# Minibinder variants against a Stenotrophomonas ankyrin repeat protein

The target is an ankyrin repeat protein from Stenotrophomonas.

Target sequence: MLPCSPGPQTLAQLRGHSNYLAVMEALDPAVRTCSLAQAMRGSALIGNIAGVLALLDAGVPATSSDLEAALISVQPGGLAAARLLFDAGARLAHVH

Starting minibinder: SDTYLRRYARAKIRAGGKTPEEHRAALRRLVRFARPYKRELRETARATGDRELAAAIRAIVRMWEEILTPEGQRRLLREVA

Structure prediction before any mutation:
Amino acid sequence: MLPCSPGPQTLAQLRGHSNYLAVMEALDPAVRTCSLAQAMRGSALIGNIAGVLALLDAGVPATSSDLEAALISVQPGGLAAARLLFDAGARLAHVH
Amino acid sequence: SDTYLRRYARAKIRAGGKTPEEHRAALRRLVRFARPYKRELRETARATGDRELAAAIRAIVRMWEEILTPEGQRRLLREVA
Repeated sequence: MLPCSPGPQTLAQLRGHSNYLAVMEALDPAVRTCSLAQAMRGSALIGNIAGVLALLDAGVPATSSDLEAALISVQPGGLAAARLLFDAGARLAHVH
Repeated sequence: SDTYLRRYARAKIRAGGKTPEEHRAALRRLVRFARPYKRELRETARATGDRELAAAIRAIVRMWEEILTPEGQRRLLREVA
């Protein structure tokens, strides 16, 4: 799965926010110590729709890497996650 | 250029073991899973009313196709060796 490293925003930094419990419950335990950005990509890659939704609701921005991860997922929830991320504004990176 | 898909594919192959034979077996499993997924992606692109999303889905299908050519597969195996 995705390598995890400490980042500027982690789940612990949401403590006290109304979203904390929803995010804690939705995330796969393996990504709970990741940065929130890495947790989004990890959730997208494994098709964890609940994790993607909870992170979006917590204000984590949807990025092109998140959308790519969802679309390359060979998991049942990958396409649903891709739709959520796309609706939240994620687009594939382009070079023109 | 190293796409997220290429990094994902190498990780899946490496997870299959340490020997070249284990890597080839893992790659065969990846190919077997990818084929029906590509079909699902194409169907979703046809069915969606959002042209921009459909284009993104088709771009991902092309990336899968490039990686799964005989040349693409040999490249993946070299890179994980």

All structures and outcomes here come from computation, with nothing measured by experiment.

## Helix 3 beside target F86, R91 and L92

For A56L, the model expects binding to fall relative to the parent, the best design so far, which here is the starting sequence. Binder A56 sits on helix 3 against target L92. With leucine there, the binder cannot be placed reliably, perhaps because the longer side chain crowds the site.

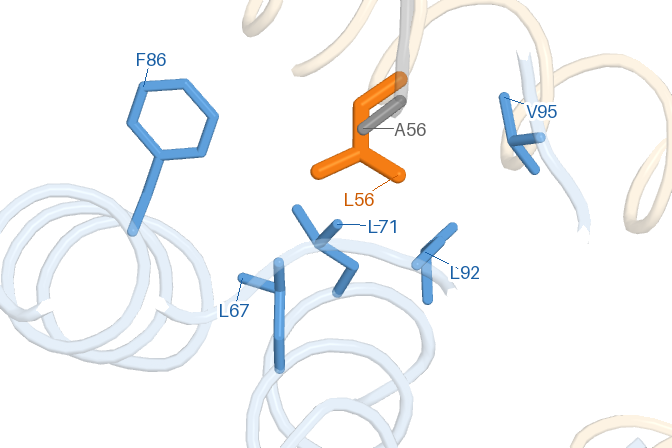
A56L, with the old side chain in gray, the new one in orange, and target L67, L71, F86, L92 and V95 in blue. These views use one predicted model apiece and draw its polar contacts as dashes; some don't hold up in repeat predictions, and the text doesn't count them.

The A56F variant is predicted to be looser than the parent. The fit of alanine against target L92 gives way to an uncertain complex. Like leucine, phenylalanine suits a nonpolar neighbor chemically, so size is the plausible obstacle.

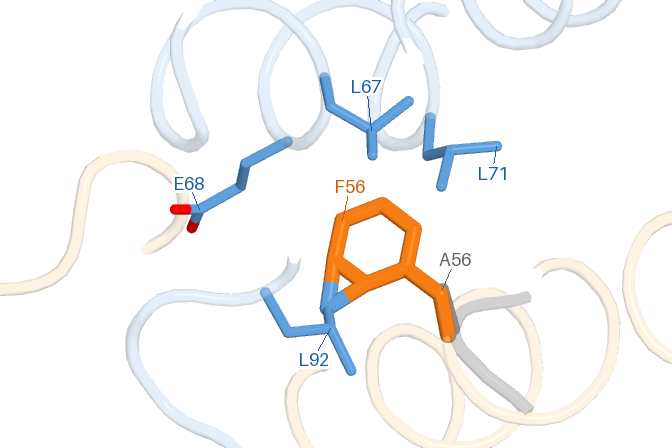
A56F among target L67, E68, L71 and L92.

After E52V, the binder is expected to bind much as before. Binder E52 rests on target F86 and forms a salt bridge with target R91, whereas valine keeps only the F86 contact. The bridge may contribute little, as is common when water competes for the charges. The parent retains E52.

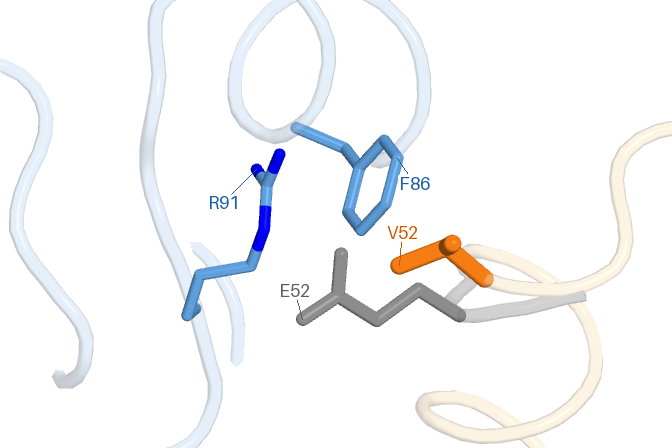
E52V beside target F86 and R91.

## Helix 1 around target E68 and I72

Once Y4F is made, the modelled interaction is undermined. Binder Y4 lies against target L2, R41, E68, A69 and I72, and its backbone hydrogen-bonds to E68. The variant yields no dependable arrangement. Only the hydroxyl is removed, which suggests that it matters, although a bond made by the backbone does not explain why.

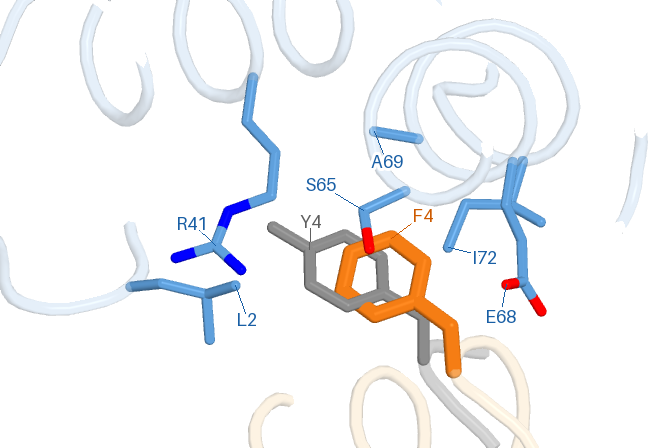
Y4F with target L2, R41, S65, E68, A69 and I72.

What L5E does to this binder is lower its predicted affinity. Binder L5 touches target I72 and also makes a backbone hydrogen bond to target E68. The variant's position is unresolved, but glutamate would plausibly be repelled by E68 and make a poor partner for the nonpolar I72.

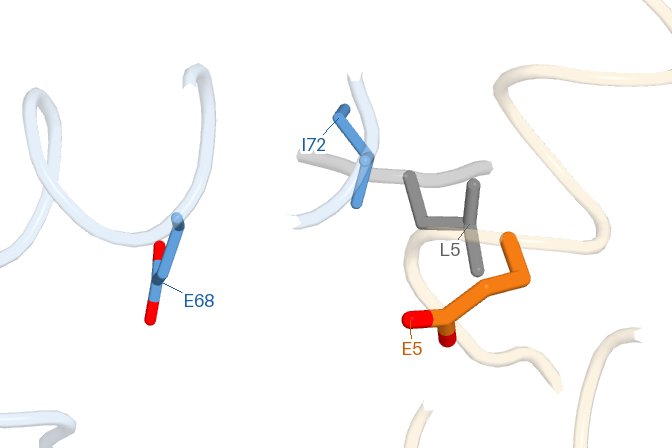
L5E next to target E68 and I72.

For Y4W, the model expects binding to drop. Tyrosine's broad patch of contacts, including target R41, E68 and I72, has no trustworthy counterpart in the variant. Tryptophan is larger and, like phenylalanine, lacks the hydroxyl, so being aromatic does not seem sufficient here.

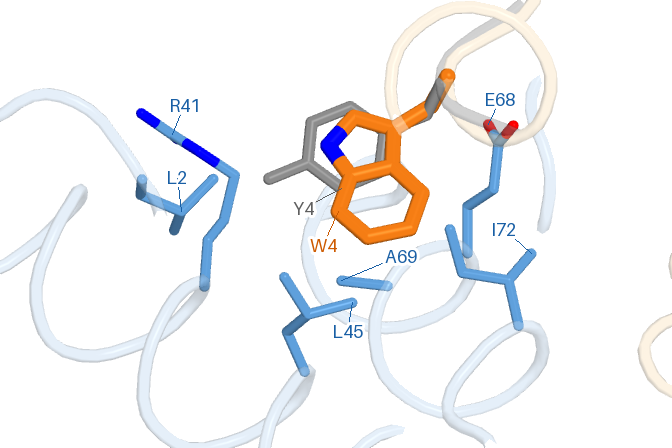
Y4W laid onto the parent's pose, with target L2, R41, L45, E68, A69 and I72.

In predicted binding, Y8F is probably indistinguishable from the parent. Binder Y8 contacts target L45 and I72, while phenylalanine meets only I72. The hydroxyl and the L45 contact appear dispensable, so tyrosines a helical turn apart can respond quite differently to the same substitution. Y8 stays.

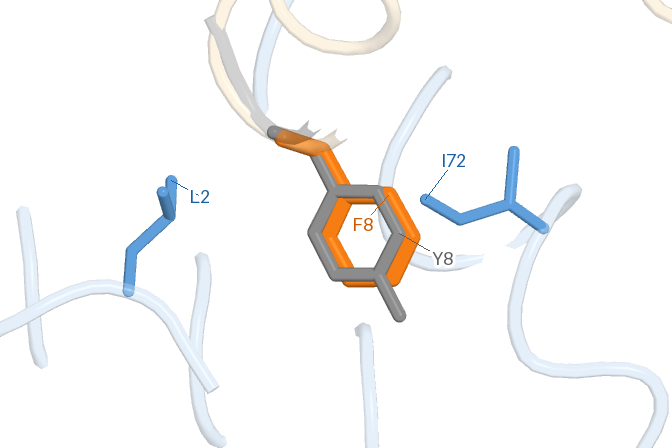
Y8F near target L2 and I72, with the parent laid onto the variant's pose.

## Helix 3 and the loop leading into it

After D50P, the binder is predicted to bind more loosely. Binder D50, in the loop before helix 3, only grazes target F86, and the variant has no convincing docked position. So slight a contact does not explain the result. Proline restricts the backbone and may distort the approach to the helix.

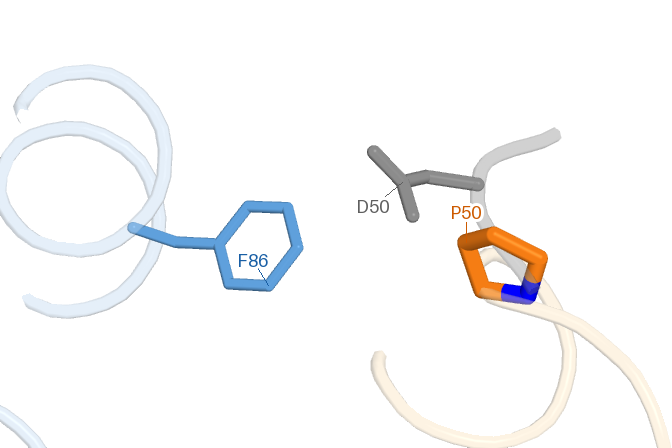
D50P laid onto the parent's pose beside target F86.

Once I60E is made, the computed interaction weakens. Binder I60, on helix 3, nestles against target E68, L71 and L92, but the model cannot settle on a placement with glutamate. A likely reason is the cost of burying a charge between leucines and beside another acid.

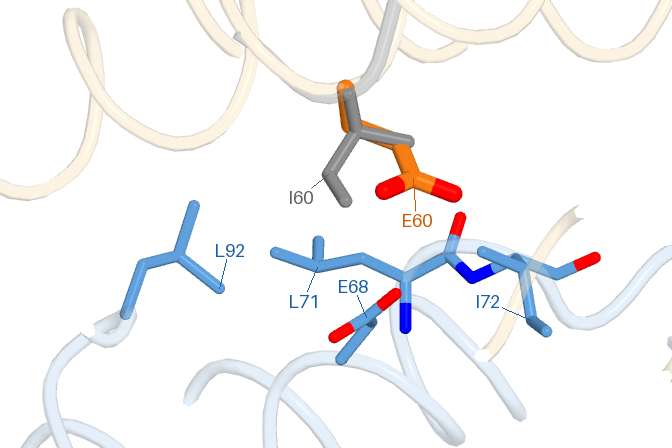
I60E laid onto the parent's pose, with target E68, L71, I72 and L92.

The effect of E52Y is to lower predicted affinity. The parent's glutamate engages target F86 and R91, while tyrosine's contacts cannot be assigned with confidence. Valine gives up the salt bridge without evident cost, so the bulk or shape of the ring is a better explanation than the missing charge. The starting design is still the parent.

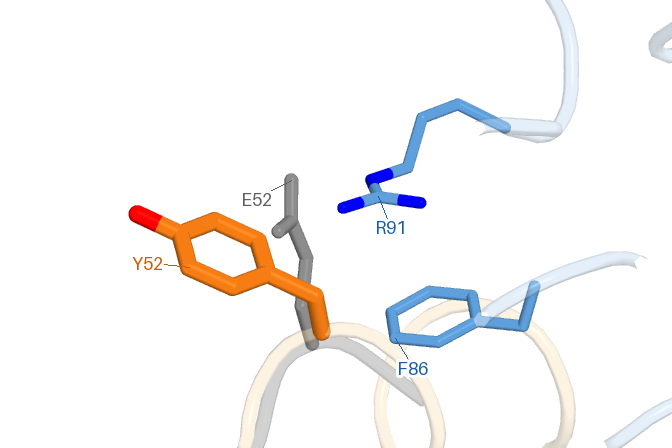
E52Y beside target F86 and R91.

For A56T, the model expects binding to rise sharply. Threonine touches target L92 just as alanine does, and on helix 1 binder Y4 gains a contact with target S65. These small changes do not fully explain so large an effect. Threonine may fill space that alanine leaves empty, without the crowding suspected for leucine and phenylalanine. This variant becomes the parent.

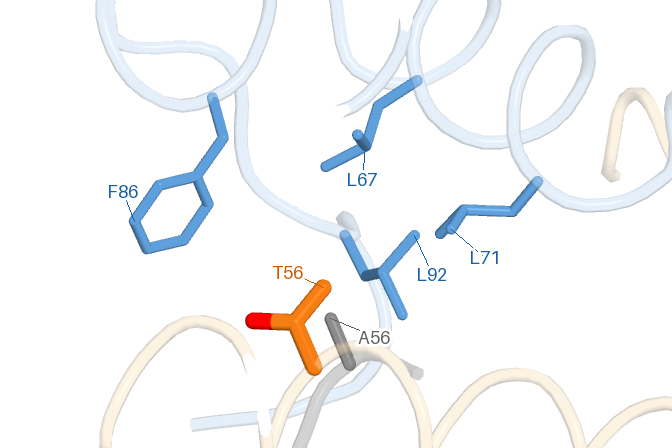
A56T among target L67, L71, F86 and L92.

## Position 53 opposite target R83 and F86

The L53F variant is predicted to be tighter than the parent. With T56 in place, binder L53 on helix 3 contacts target R83 and F86. Phenylalanine keeps both and also reaches target A82, suggesting that its broad ring covers this stretch of target helix more fully. F53 is carried forward alongside T56.

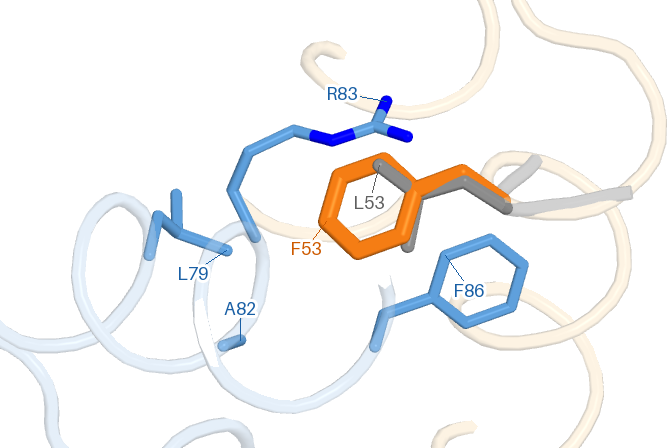
L53F facing target L79, A82, R83 and F86.

After F53V, the binder is expected to hold more loosely. Valine retains target F86 but loses A82 and R83, and binder A59 also parts from target V95. A short branched side chain apparently cannot span the surface that the ring covers, so F53 remains.

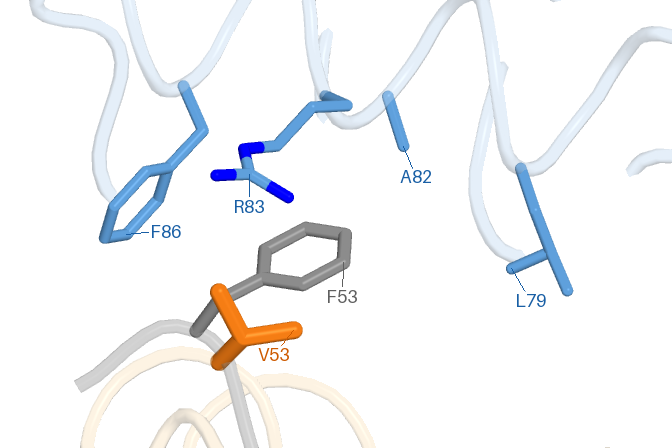
F53V with target L79, A82, R83 and F86.

Once F53W is made, the modelled interaction stays about as strong as in the parent. Tryptophan covers target A82, R83 and F86 as phenylalanine does, and binder I60 picks up target I72. The site seems to have room for the larger ring without rewarding it. The parent keeps phenylalanine.

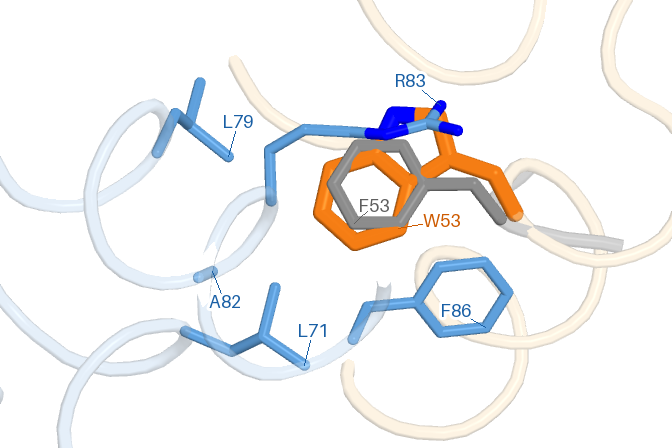
F53W with target L71, L79, A82, R83 and F86.

## Helices 3 and 2 near target L71 and L79

What I60F does is raise predicted affinity. Phenylalanine preserves isoleucine's contacts with target E68, L71 and L92 and adds I72, while binder D50 comes against target R83. Taken with I60E, this suggests a site that favors nonpolar surface and has space for a ring. F60 joins the parent.

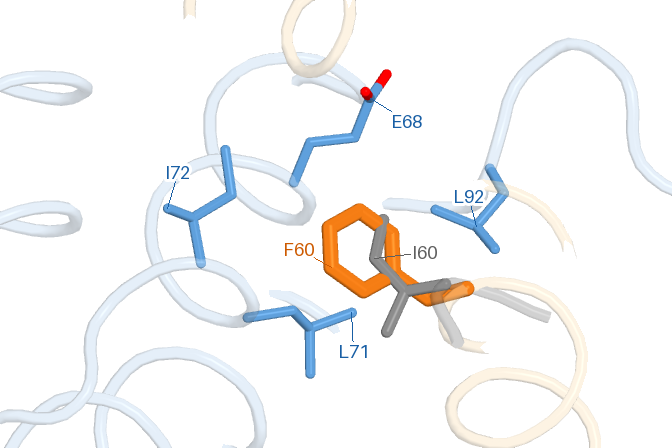
I60F among target E68, L71, I72 and L92.

For T44A, the model expects binding to hold roughly steady. Either side chain at this helix 2 position touches target L79, although binder E40 loses its own contact with that leucine in the variant. Neither that contact nor the threonine hydroxyl appears to count for much. T44 is retained.

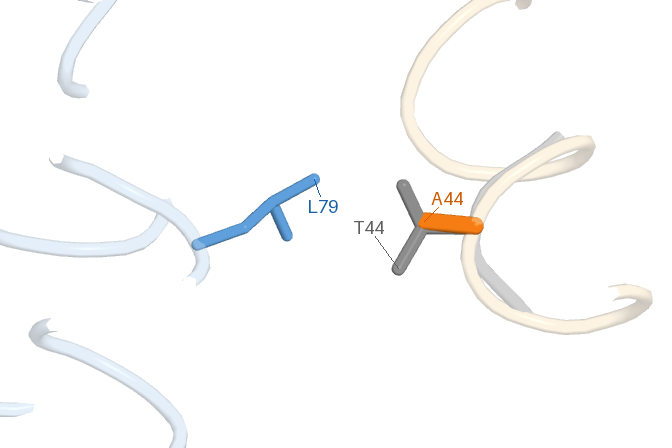
T44A next to target L79.

## The whole interface

The best design of the series is L53F+A56T+I60F. It is predicted to bind far better than the starting design, and its interface is modelled with confidence.

Final sequence: SDTYLRRYARAKIRAGGKTPEEHRAALRRLVRFARPYKRELRETARATGDREFAATIRAFVRMWEEILTPEGQRRLLREVA

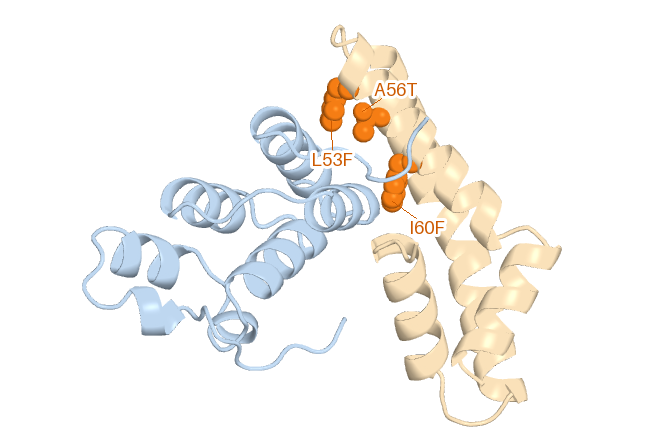
The final complex, with the target in pale blue, the binder in pale orange and the side chains of L53F+A56T+I60F as orange spheres.

On binder helix 3, the predictions favor side chains sized to each site. Position 53 does best with an aromatic ring across target A82, R83 and F86, with phenylalanine and tryptophan about equal and valine apparently too short. Position 56 prefers a compact threonine against target L92 and disfavors leucine and phenylalanine. Position 60 prefers phenylalanine against target E68, L71, I72 and L92.

On binder helix 1, they favor keeping Y4 and L5, which touch target I72 and hydrogen-bond through their backbones to target E68. Other binder positions allow some freedom: tyrosine or phenylalanine at 8, threonine or alanine at 44, and glutamate or valine at 52. Binder D50 ends up in a salt bridge with target R83, though close to the like charge of target D87. Binder Y37 rests on target V74, but no variant tests its role.

The predictions argue against glutamate at binder positions 5 and 60, where it would face nonpolar residues and the target's acidic E68. They also disfavor proline at 50, tyrosine at 52, and phenylalanine or tryptophan in place of Y4.